The target was a molluscan Required for excision 1-B domain-containing protein: MTDSVSVTDNSFETTAVKLLQRFHLLQQERVETYTLFEEGFVAYLKGHPNYNFPLYRQLVHEITETFNKISTDIIVIKTRLNDDHQQNTVAGLVSKIQDQEQKKLETTVQHQISRQNELDHPDVPEHKEQSESHKEKLKEVVDKINDFLEELKYESEELYAEEEDESHVER

The starting nanobody, numbered sequentially like the target, was: QLQLVESGGGLVQAGGSMRLSCAASGSIIIDPMGWHRQAPGKQRELVAAIEFILTNYDDSVKGRFTISRDNTKNTVYLQMNSLKVEDTAVYYCARIAIFRGGEIYWGQGTQVTVSS

Folding the sequences together gives this model.
């Protein structure tokens, strides 16, 4: 039996605020991952017409694994906010953000496909039209994510205040 | 719940061709998908995979099998040409749903039997 003893060791129990802080760190990692994805795609396109498929395949695999890990961790955060901390409104917003993040990735891939088609078939104007359409859709999805993040900020303010009050009794 | 429904298996003569289909619920454009096979007494092995537009194949099927995807029908296909007796196995469709916790979803399997 370890001691965690540490009733003091309740510090191992995660709070709602710590879960939200981790959510925001995961969202930042997602943004960084999109930057790497775009950089790798642009580098891949520079190989036209002799694309380095094996190298790009490895990048895509790593990017997908990273997005999968982030999404898995966020699902756990949402579930714990809802089930362990009774924060149903906040958990619902995390879920809405996850739905839009799925659409963001889907639209990003559609946009990449159309950008490659433009490069491969510059005499086919439909490819440019599709690329512009996907770019516009991506802006809409990003705007929705930002709106939900702002709402999350407002809904979580009370939680931060409650965490401060509870910390005054920790001893 | 995510669903995968396989079809297209059966009996075929060596040298013949067969096309397997796997219909998925919901959009599959971002999910890694693939076909695995399991012969009697052997472990399940990856045959072909597709991730976005990028495909990968086991060496034993390269040049004979082609994986493809129709994103408007949310369906993945395995076109199998120049079939050999050693391709006999139960073939399973697999999907990694990256916004559903990363779990692997499997179809129920379809038997492919190649007779000499």
């Amino acid at each position: 039996m370890t001691d965690s003893v540490s009733v003091t060791d309740n510090s191992f129990e995660t709070t709602a605020v710590k879960l939200l802080q981790r959510f925001h760190l995961l969202q930042q990692e997602r943004v960084e991952t999109y930057t790497l994805f775009e950089e790798g795609f642009v580098a891949y396109l520079k190989g036209h017409p002799n694309y380095n498929f094996p190298l790009y395949r490895q990048l895509v695999h790593e990017i997908t694994e990273t997005f999968n890990k982030i999404s898995t961790d966020i699902i756990v955060i949402k579930t714990r906010l809802n089930d362990d901390h009774q924060q149903n409104t906040v958990a619902g917003l995390v879920s809405k953000i996850q739905d839009q993040e799925q659409k963001k990735l889907e639209t990003t891939v559609q946009h990449q496909i159309s950008r490659q088609n433009e490069l491969d078939h510059p005499d086919v104007p439909e490819h440019k039209e599709q690329s512009e359409s996907h770019k516009e859709k991506l802006k809409e999805v990003v705007d929705k994510i930002n709106d939900f993040l702002e709402e999350l900020k407002y809904e979580s303010e009370e939680l931060y205040a409650e965490e401060e009050d509870e910390s005054h009794v920790e001893r | 719940q995510l669903q995968l429904v396989e079809s297209g298996g059966g009996l075929v003569q060596a040298g013949g061709s067969m096309r397997l289909s796997c219909a998925a619920s919901g959009s599959i454009i971002i999910d890694p998908m693939g076909w695995h096979r399991q012969a009697p007494g052997k472990q399940r092995e990856l045959v072909a995979a597709i991730e976005f537009i990028l495909t990968n194949y086991d060496d034993s099927v390269k040049g004979r099998f082609t994986i493809s995807r129709d994103n408007t029908k949310n369906t993945v296909y395995l076109q199998m040409n120049s079939l050999k007796v050693e391709d006999t196995a139960v073939y399973y469709c697999a999907r990694i749903a990256i916004f559903r916790g990363g779990e692997i979803y499997w179809g129920q399997g379809t038997q492919v039997t190649v007779s000499s």

All structures and changes in binding described here were predicted, and none was measured.

The first mutant combined F52E and I98Y. The binder's F52, in CDR2, had rested against target F37, V60 and V109, while I98, in CDR3, met target T64 and N68 and made a backbone hydrogen bond to S71. The pair was predicted to be severely damaging. No reliable complex emerged, perhaps because a carboxylate would be costly to bury among nonpolar groups, although the larger tyrosine may have contributed.

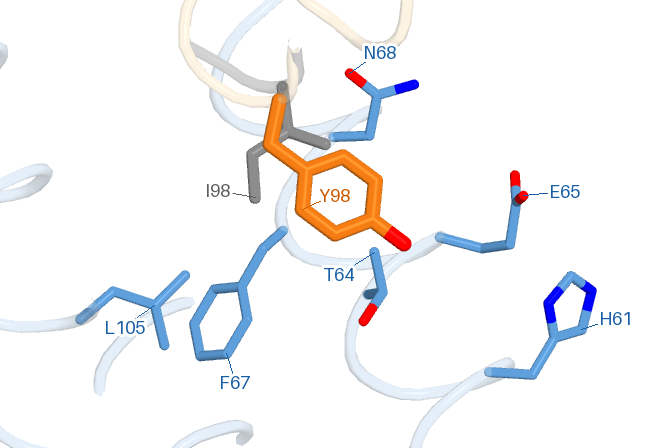
I98Y overlaid on the starting pose near target T64, F67 and N68, with the old side chain gray, the new one orange and the target blue. Only one of the repeated predictions is pictured each time, with dashes for its possible hydrogen bonds; the description keeps to bonds found in a majority of the models.

I29L and R100Y came next. I29, in CDR1, had lain against target E106, V109 and Q110, and R100, in CDR3, had grazed target I75. This mutant was predicted to bind more tightly and became the incumbent. Leucine kept the same partners, and tyrosine brushed target I75 and Q102. Such similar contacts did not explain the gain or assign it to either change.

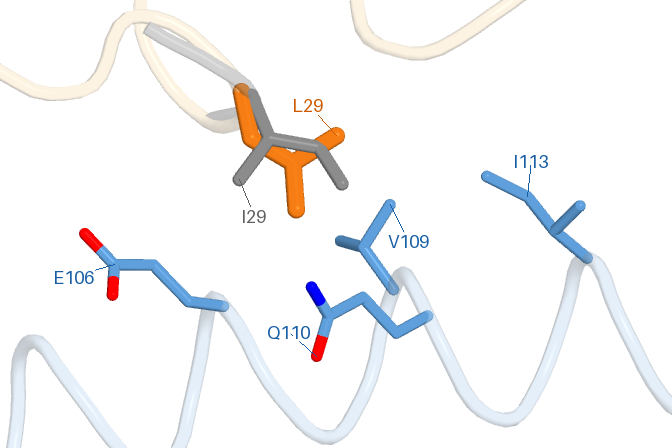
I29L beside target E106, V109, Q110 and I113.

I53G and F99L altered two loops. The binder's I53 had touched target I113, and F99 had nestled among target S71, Q98, E101 and Q102. The predicted effect was strongly negative. The binding mode became uncertain, plausibly because both changes removed nonpolar surface and glycine also loosened the backbone.

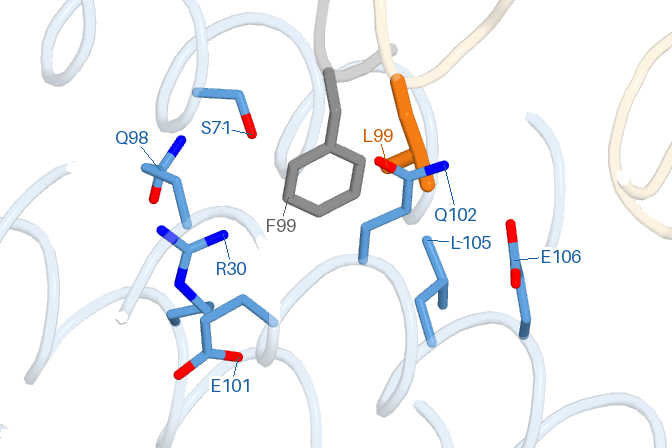
F99L among target S71, Q98, E101 and Q102.

E51T was paired with F52L in CDR2. E51 had hydrogen-bonded to target H61, while F52 covered target F37, V60 and V109. These changes were expected to reduce affinity sharply. The nanobody could not be placed with confidence, and either shortened side chain may have fallen short of its partners.

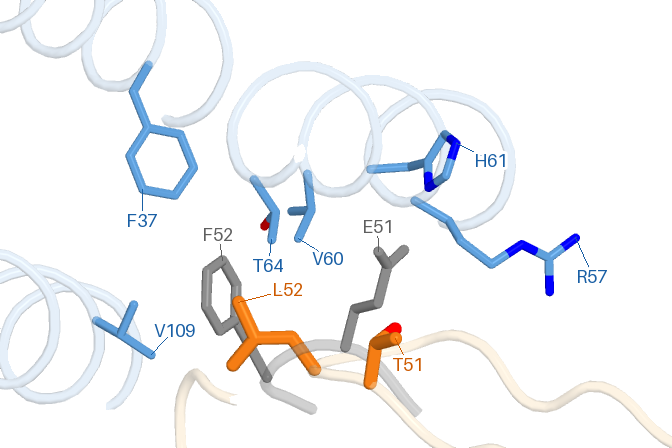
E51T and F52L near target F37, V60, H61 and V109.

L54D replaced a CDR2 leucine that lay against target F53, Y56, R57 and V60. It was expected to hurt badly, and no dependable pose remained. Although aspartate could in principle pair with the arginine, the site apparently depended more on nonpolar packing against the rings and valine.

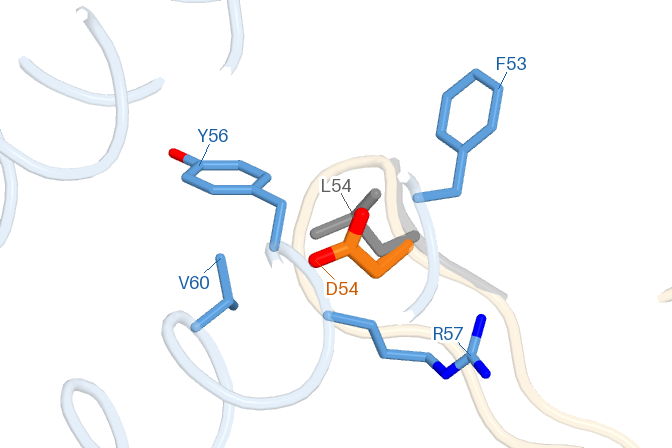
L54D overlaid on the incumbent's pose beside target F53, Y56, R57 and V60.

Another mutant carried T55W and F99S. The binder's T55 had hydrogen-bonded through its backbone to target R57, and F99 had contacted target S71, Q98, E101 and Q102. Much weaker binding was predicted, with no settled arrangement. Losing the phenyl ring was a plausible cause, since even polar residues offer methylene groups for packing, but crowding by tryptophan could not be excluded.

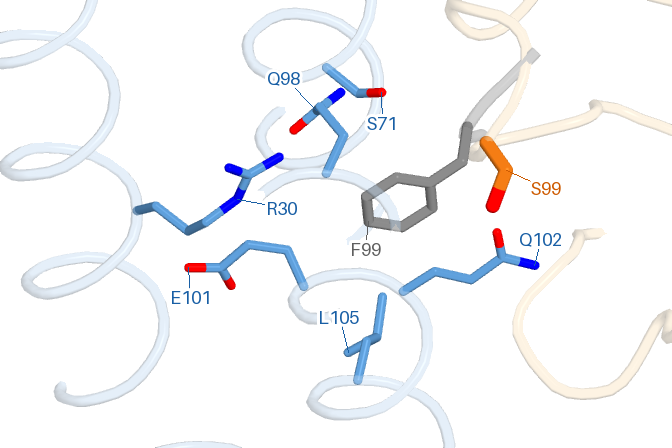
F99S overlaid on the incumbent's pose near target S71, Q98, E101 and Q102.

L29Y and P32L both fell in CDR1, where L29 had met target E106, V109 and Q110, and P32 had rested on target T64. The combination was predicted to be highly damaging. It gave no convincing complex, possibly because added bulk or the loss of proline's constraint reshaped the loop.

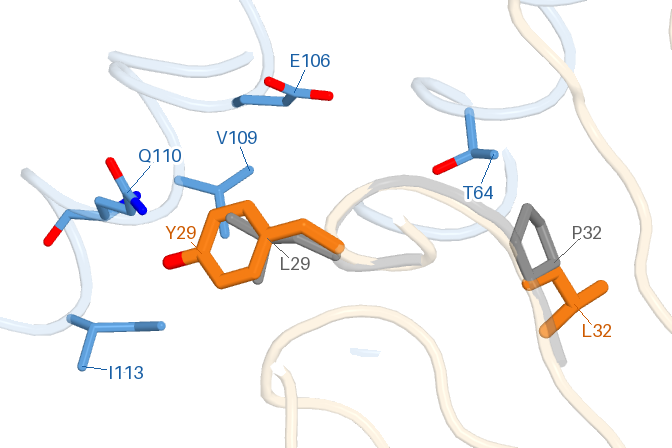
L29Y and P32L overlaid on the incumbent's pose near target T64, E106, V109 and Q110.

F52Y and L54W enlarged two binder residues that shared target V60, the first also touching target F37 and V109, the second F53, Y56 and R57. Affinity was expected to fall steeply. No pose was well defined, which suggested crowding without showing which change caused it.

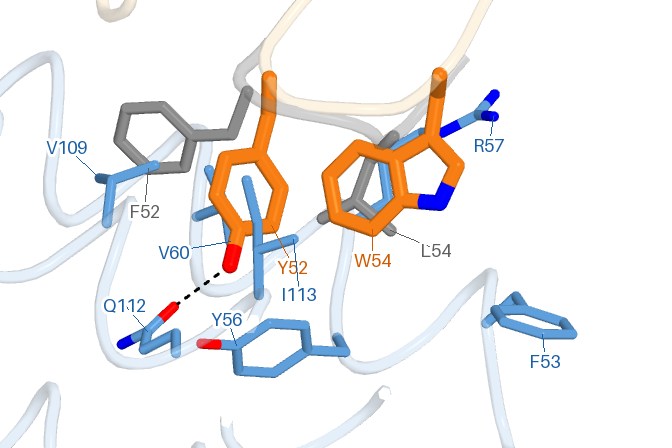
F52Y and L54W near target F53, Y56, V60 and V109.

F52Y was then combined with I30W, which replaced a CDR1 isoleucine lying against target L105 and E106. The predicted effect was again strongly negative. The nanobody found no reliable position, perhaps because the larger rings could not both fit against the target helices.

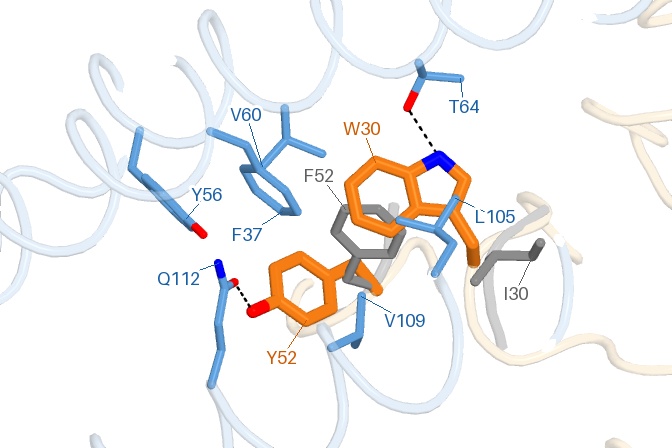
I30W and F52Y near target F37, V60, L105 and V109.

A further mutant joined F52Y to N56Y, at a CDR2 position that had leaned on target R57. It was predicted to be tolerated, with about the same binding, and the incumbent stayed. The binder's Y52 kept target V60 and V109 but lost F37, and its Y56 only skimmed target R57. Tyrosine could thus fit at position 52, casting suspicion on the tryptophans in the preceding two mutants.

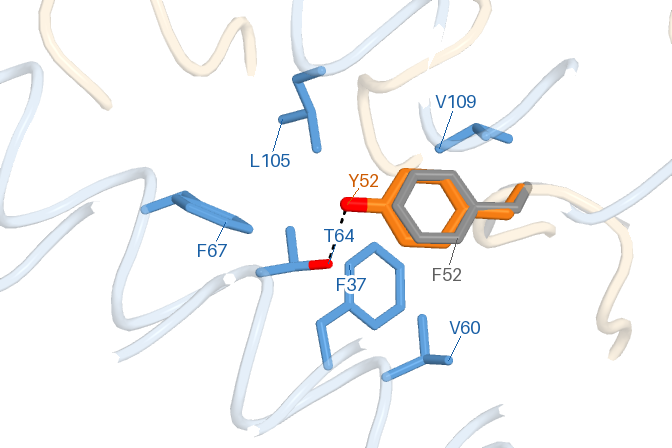
F52Y among target F37, V60, L105 and V109.

I96L changed a CDR3 residue in glancing contact with target N68. It was expected to enhance affinity and was carried forward. Leucine touched N68 just as lightly, and the backbone hydrogen bond from binder G101 to target T72 disappeared. The contacts did not account for the benefit, though moving the side-chain branch may have eased the loop's conformation.

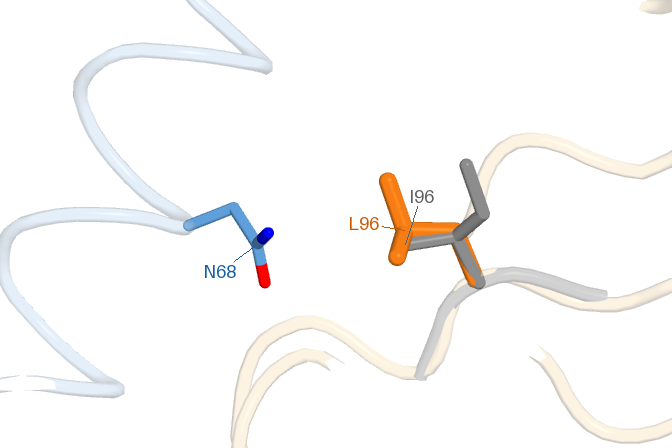
I96L beside target N68.

L29I and F99L were applied to this new incumbent. L29 had contacted target E106, V109 and Q110, and F99 had occupied the site between target S71 and Q102. The mutant was predicted to bind far more weakly and lacked a trustworthy pose. Because isoleucine at position 29 had been accommodated in the starting design, loss of the flat aromatic ring was the likelier cause.

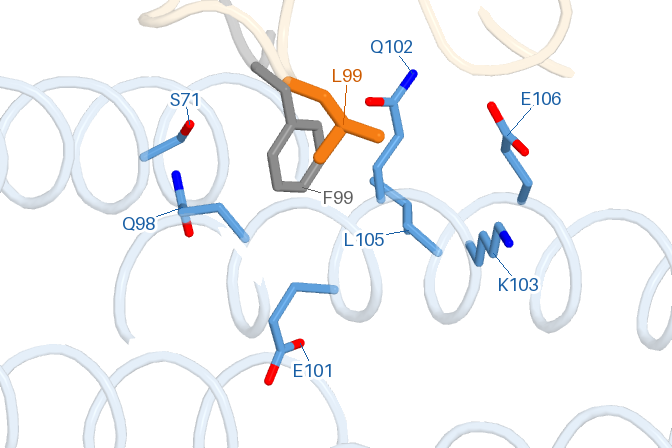
F99L overlaid on the incumbent's pose among target S71, Q98, E101 and Q102.

I30T put a smaller, more polar residue where the binder met target L105 and E106. The change was expected to hurt. Threonine retained both partners, but binder F99 traded target S71 and Q98 for L105, and binder L54 lost target F53. A poorer fit at position 30 may therefore have shifted the other loops.

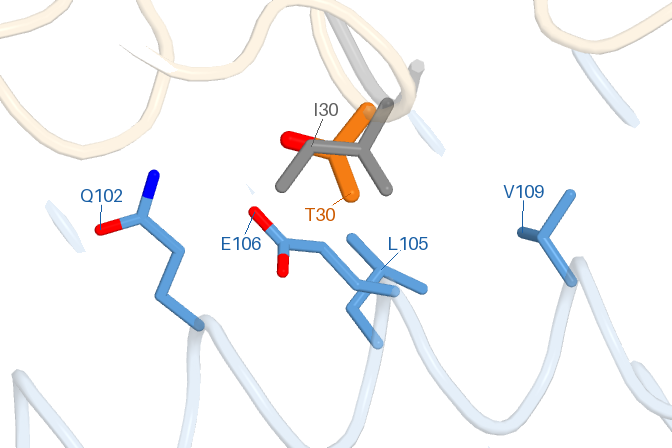
I30T near target Q102, L105, E106 and V109.

I30W and F52Y were tried again, now alongside L96. The binder's I30 had touched target L105 and E106, and F52 had touched target F37, V60 and V109. As before, the pair was predicted to be very damaging and yielded no credible complex. The CDR3 change had apparently made no room for the added bulk.

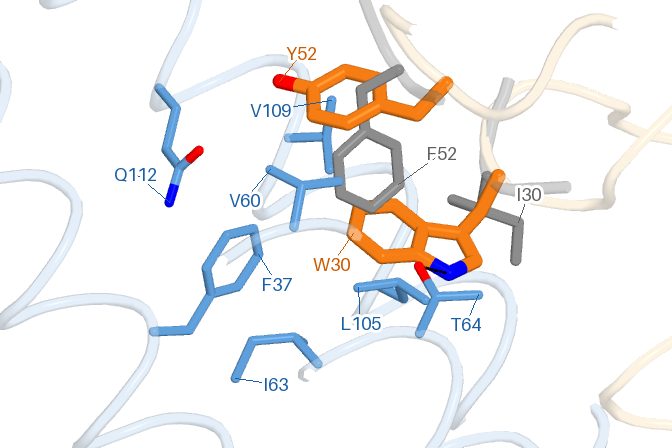
I30W and F52Y near target F37, V60, I63 and L105.

I30L exchanged the isoleucine against target L105 and E106 for its isomer. It was expected to reduce affinity greatly, and the pose became unreliable. Threonine, which like isoleucine branches at the beta carbon, had at least preserved a complex, so shape seemed to matter here as well as hydrophobicity.

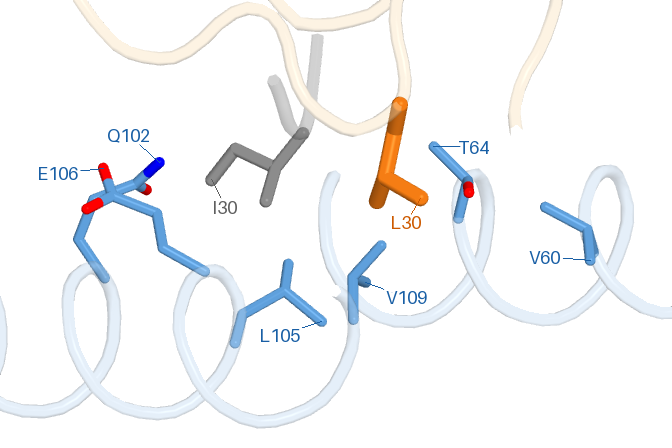
I30L among target T64, L105, E106 and V109.

L29I was next paired with M33I in CDR1. L29 had lain along target E106, V109 and Q110, whereas M33 had no persistent target contact. The pair was predicted to be advantageous and was retained. I29 kept the same partners, and I33 likewise made no lasting contact. Elsewhere, binder E51 moved its hydrogen bond from target H61 to T64 and gained V60, while binder F52 reached target L105. Position 33 may have adjusted the loops indirectly, but neither change was tested alone.

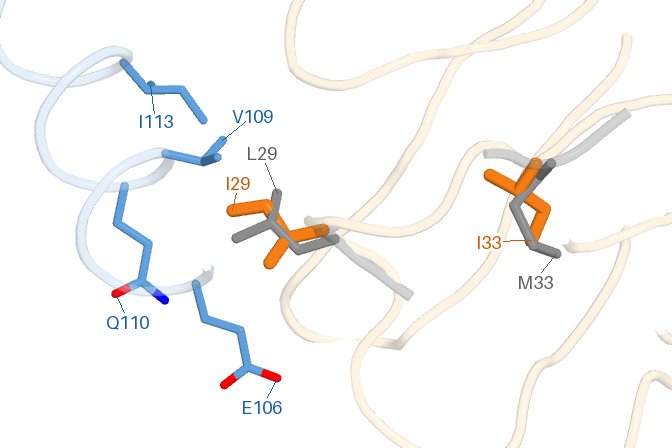
L29I and M33I, shown with target E106, V109, Q110 and I113.

F99R replaced the binder ring lying among target S71, Q98, E101 and Q102. Its predicted effect was strongly negative, with no well-defined binding mode. Any attraction to target E101 apparently could not compensate for losing a rigid, nonpolar surface.

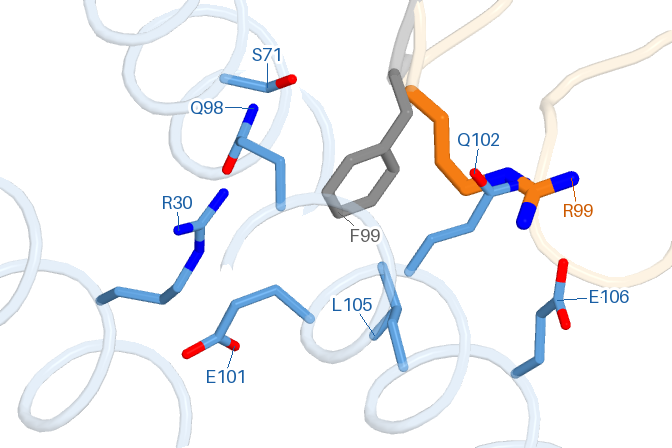
F99R overlaid on the incumbent's pose near target R30, S71, E101 and Q102.

The best design overall carried M33I, I96L and R100Y, with position 29 restored to isoleucine. It had a confidently modelled interface and was predicted to bind far more tightly than the starting nanobody.

Its sequence was: QLQLVESGGGLVQAGGSMRLSCAASGSIIIDPIGWHRQAPGKQRELVAAIEFILTNYDDSVKGRFTISRDNTKNTVYLQMNSLKVEDTAVYYCARLAIFYGGEIYWGQGTQVTVSS

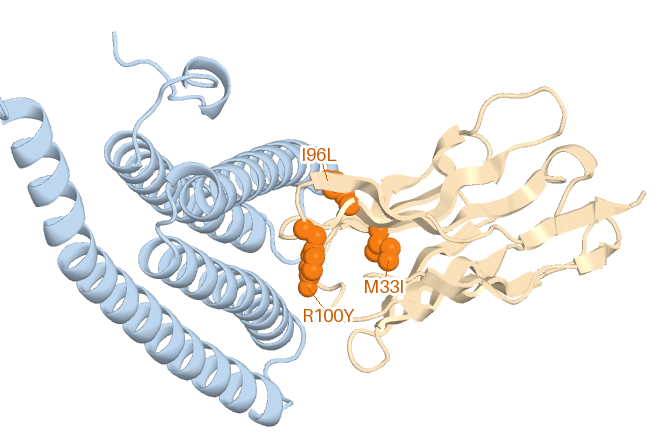
The final complex, with the target pale blue, the binder pale orange and side chains that differ from the start as orange spheres.

The predictions favored a binder that laid closely fitted nonpolar side chains against the target helices. In CDR1, isoleucine or leucine at position 29 covered target E106, V109 and Q110, while position 30 preferred isoleucine against target L105. In CDR2, an aromatic ring at 52 suited target V60 and V109, and leucine at 54 suited target F53, Y56 and V60. Between them, I53 met target Y44, Y56 and I113. In CDR3, phenylalanine was favored at 99 despite its polar surroundings. Hydrogen bonds from E51 and the backbones of T55 and I98, to target T64, R57 and S71 respectively, completed the interface.

The predictions argued against charge at binder positions 54 and 99, and probably 52, and against altering the size or branching at 30. The mutants expected to help left these central residues intact, and their lasting changes lay at the margin of the interface or outside it.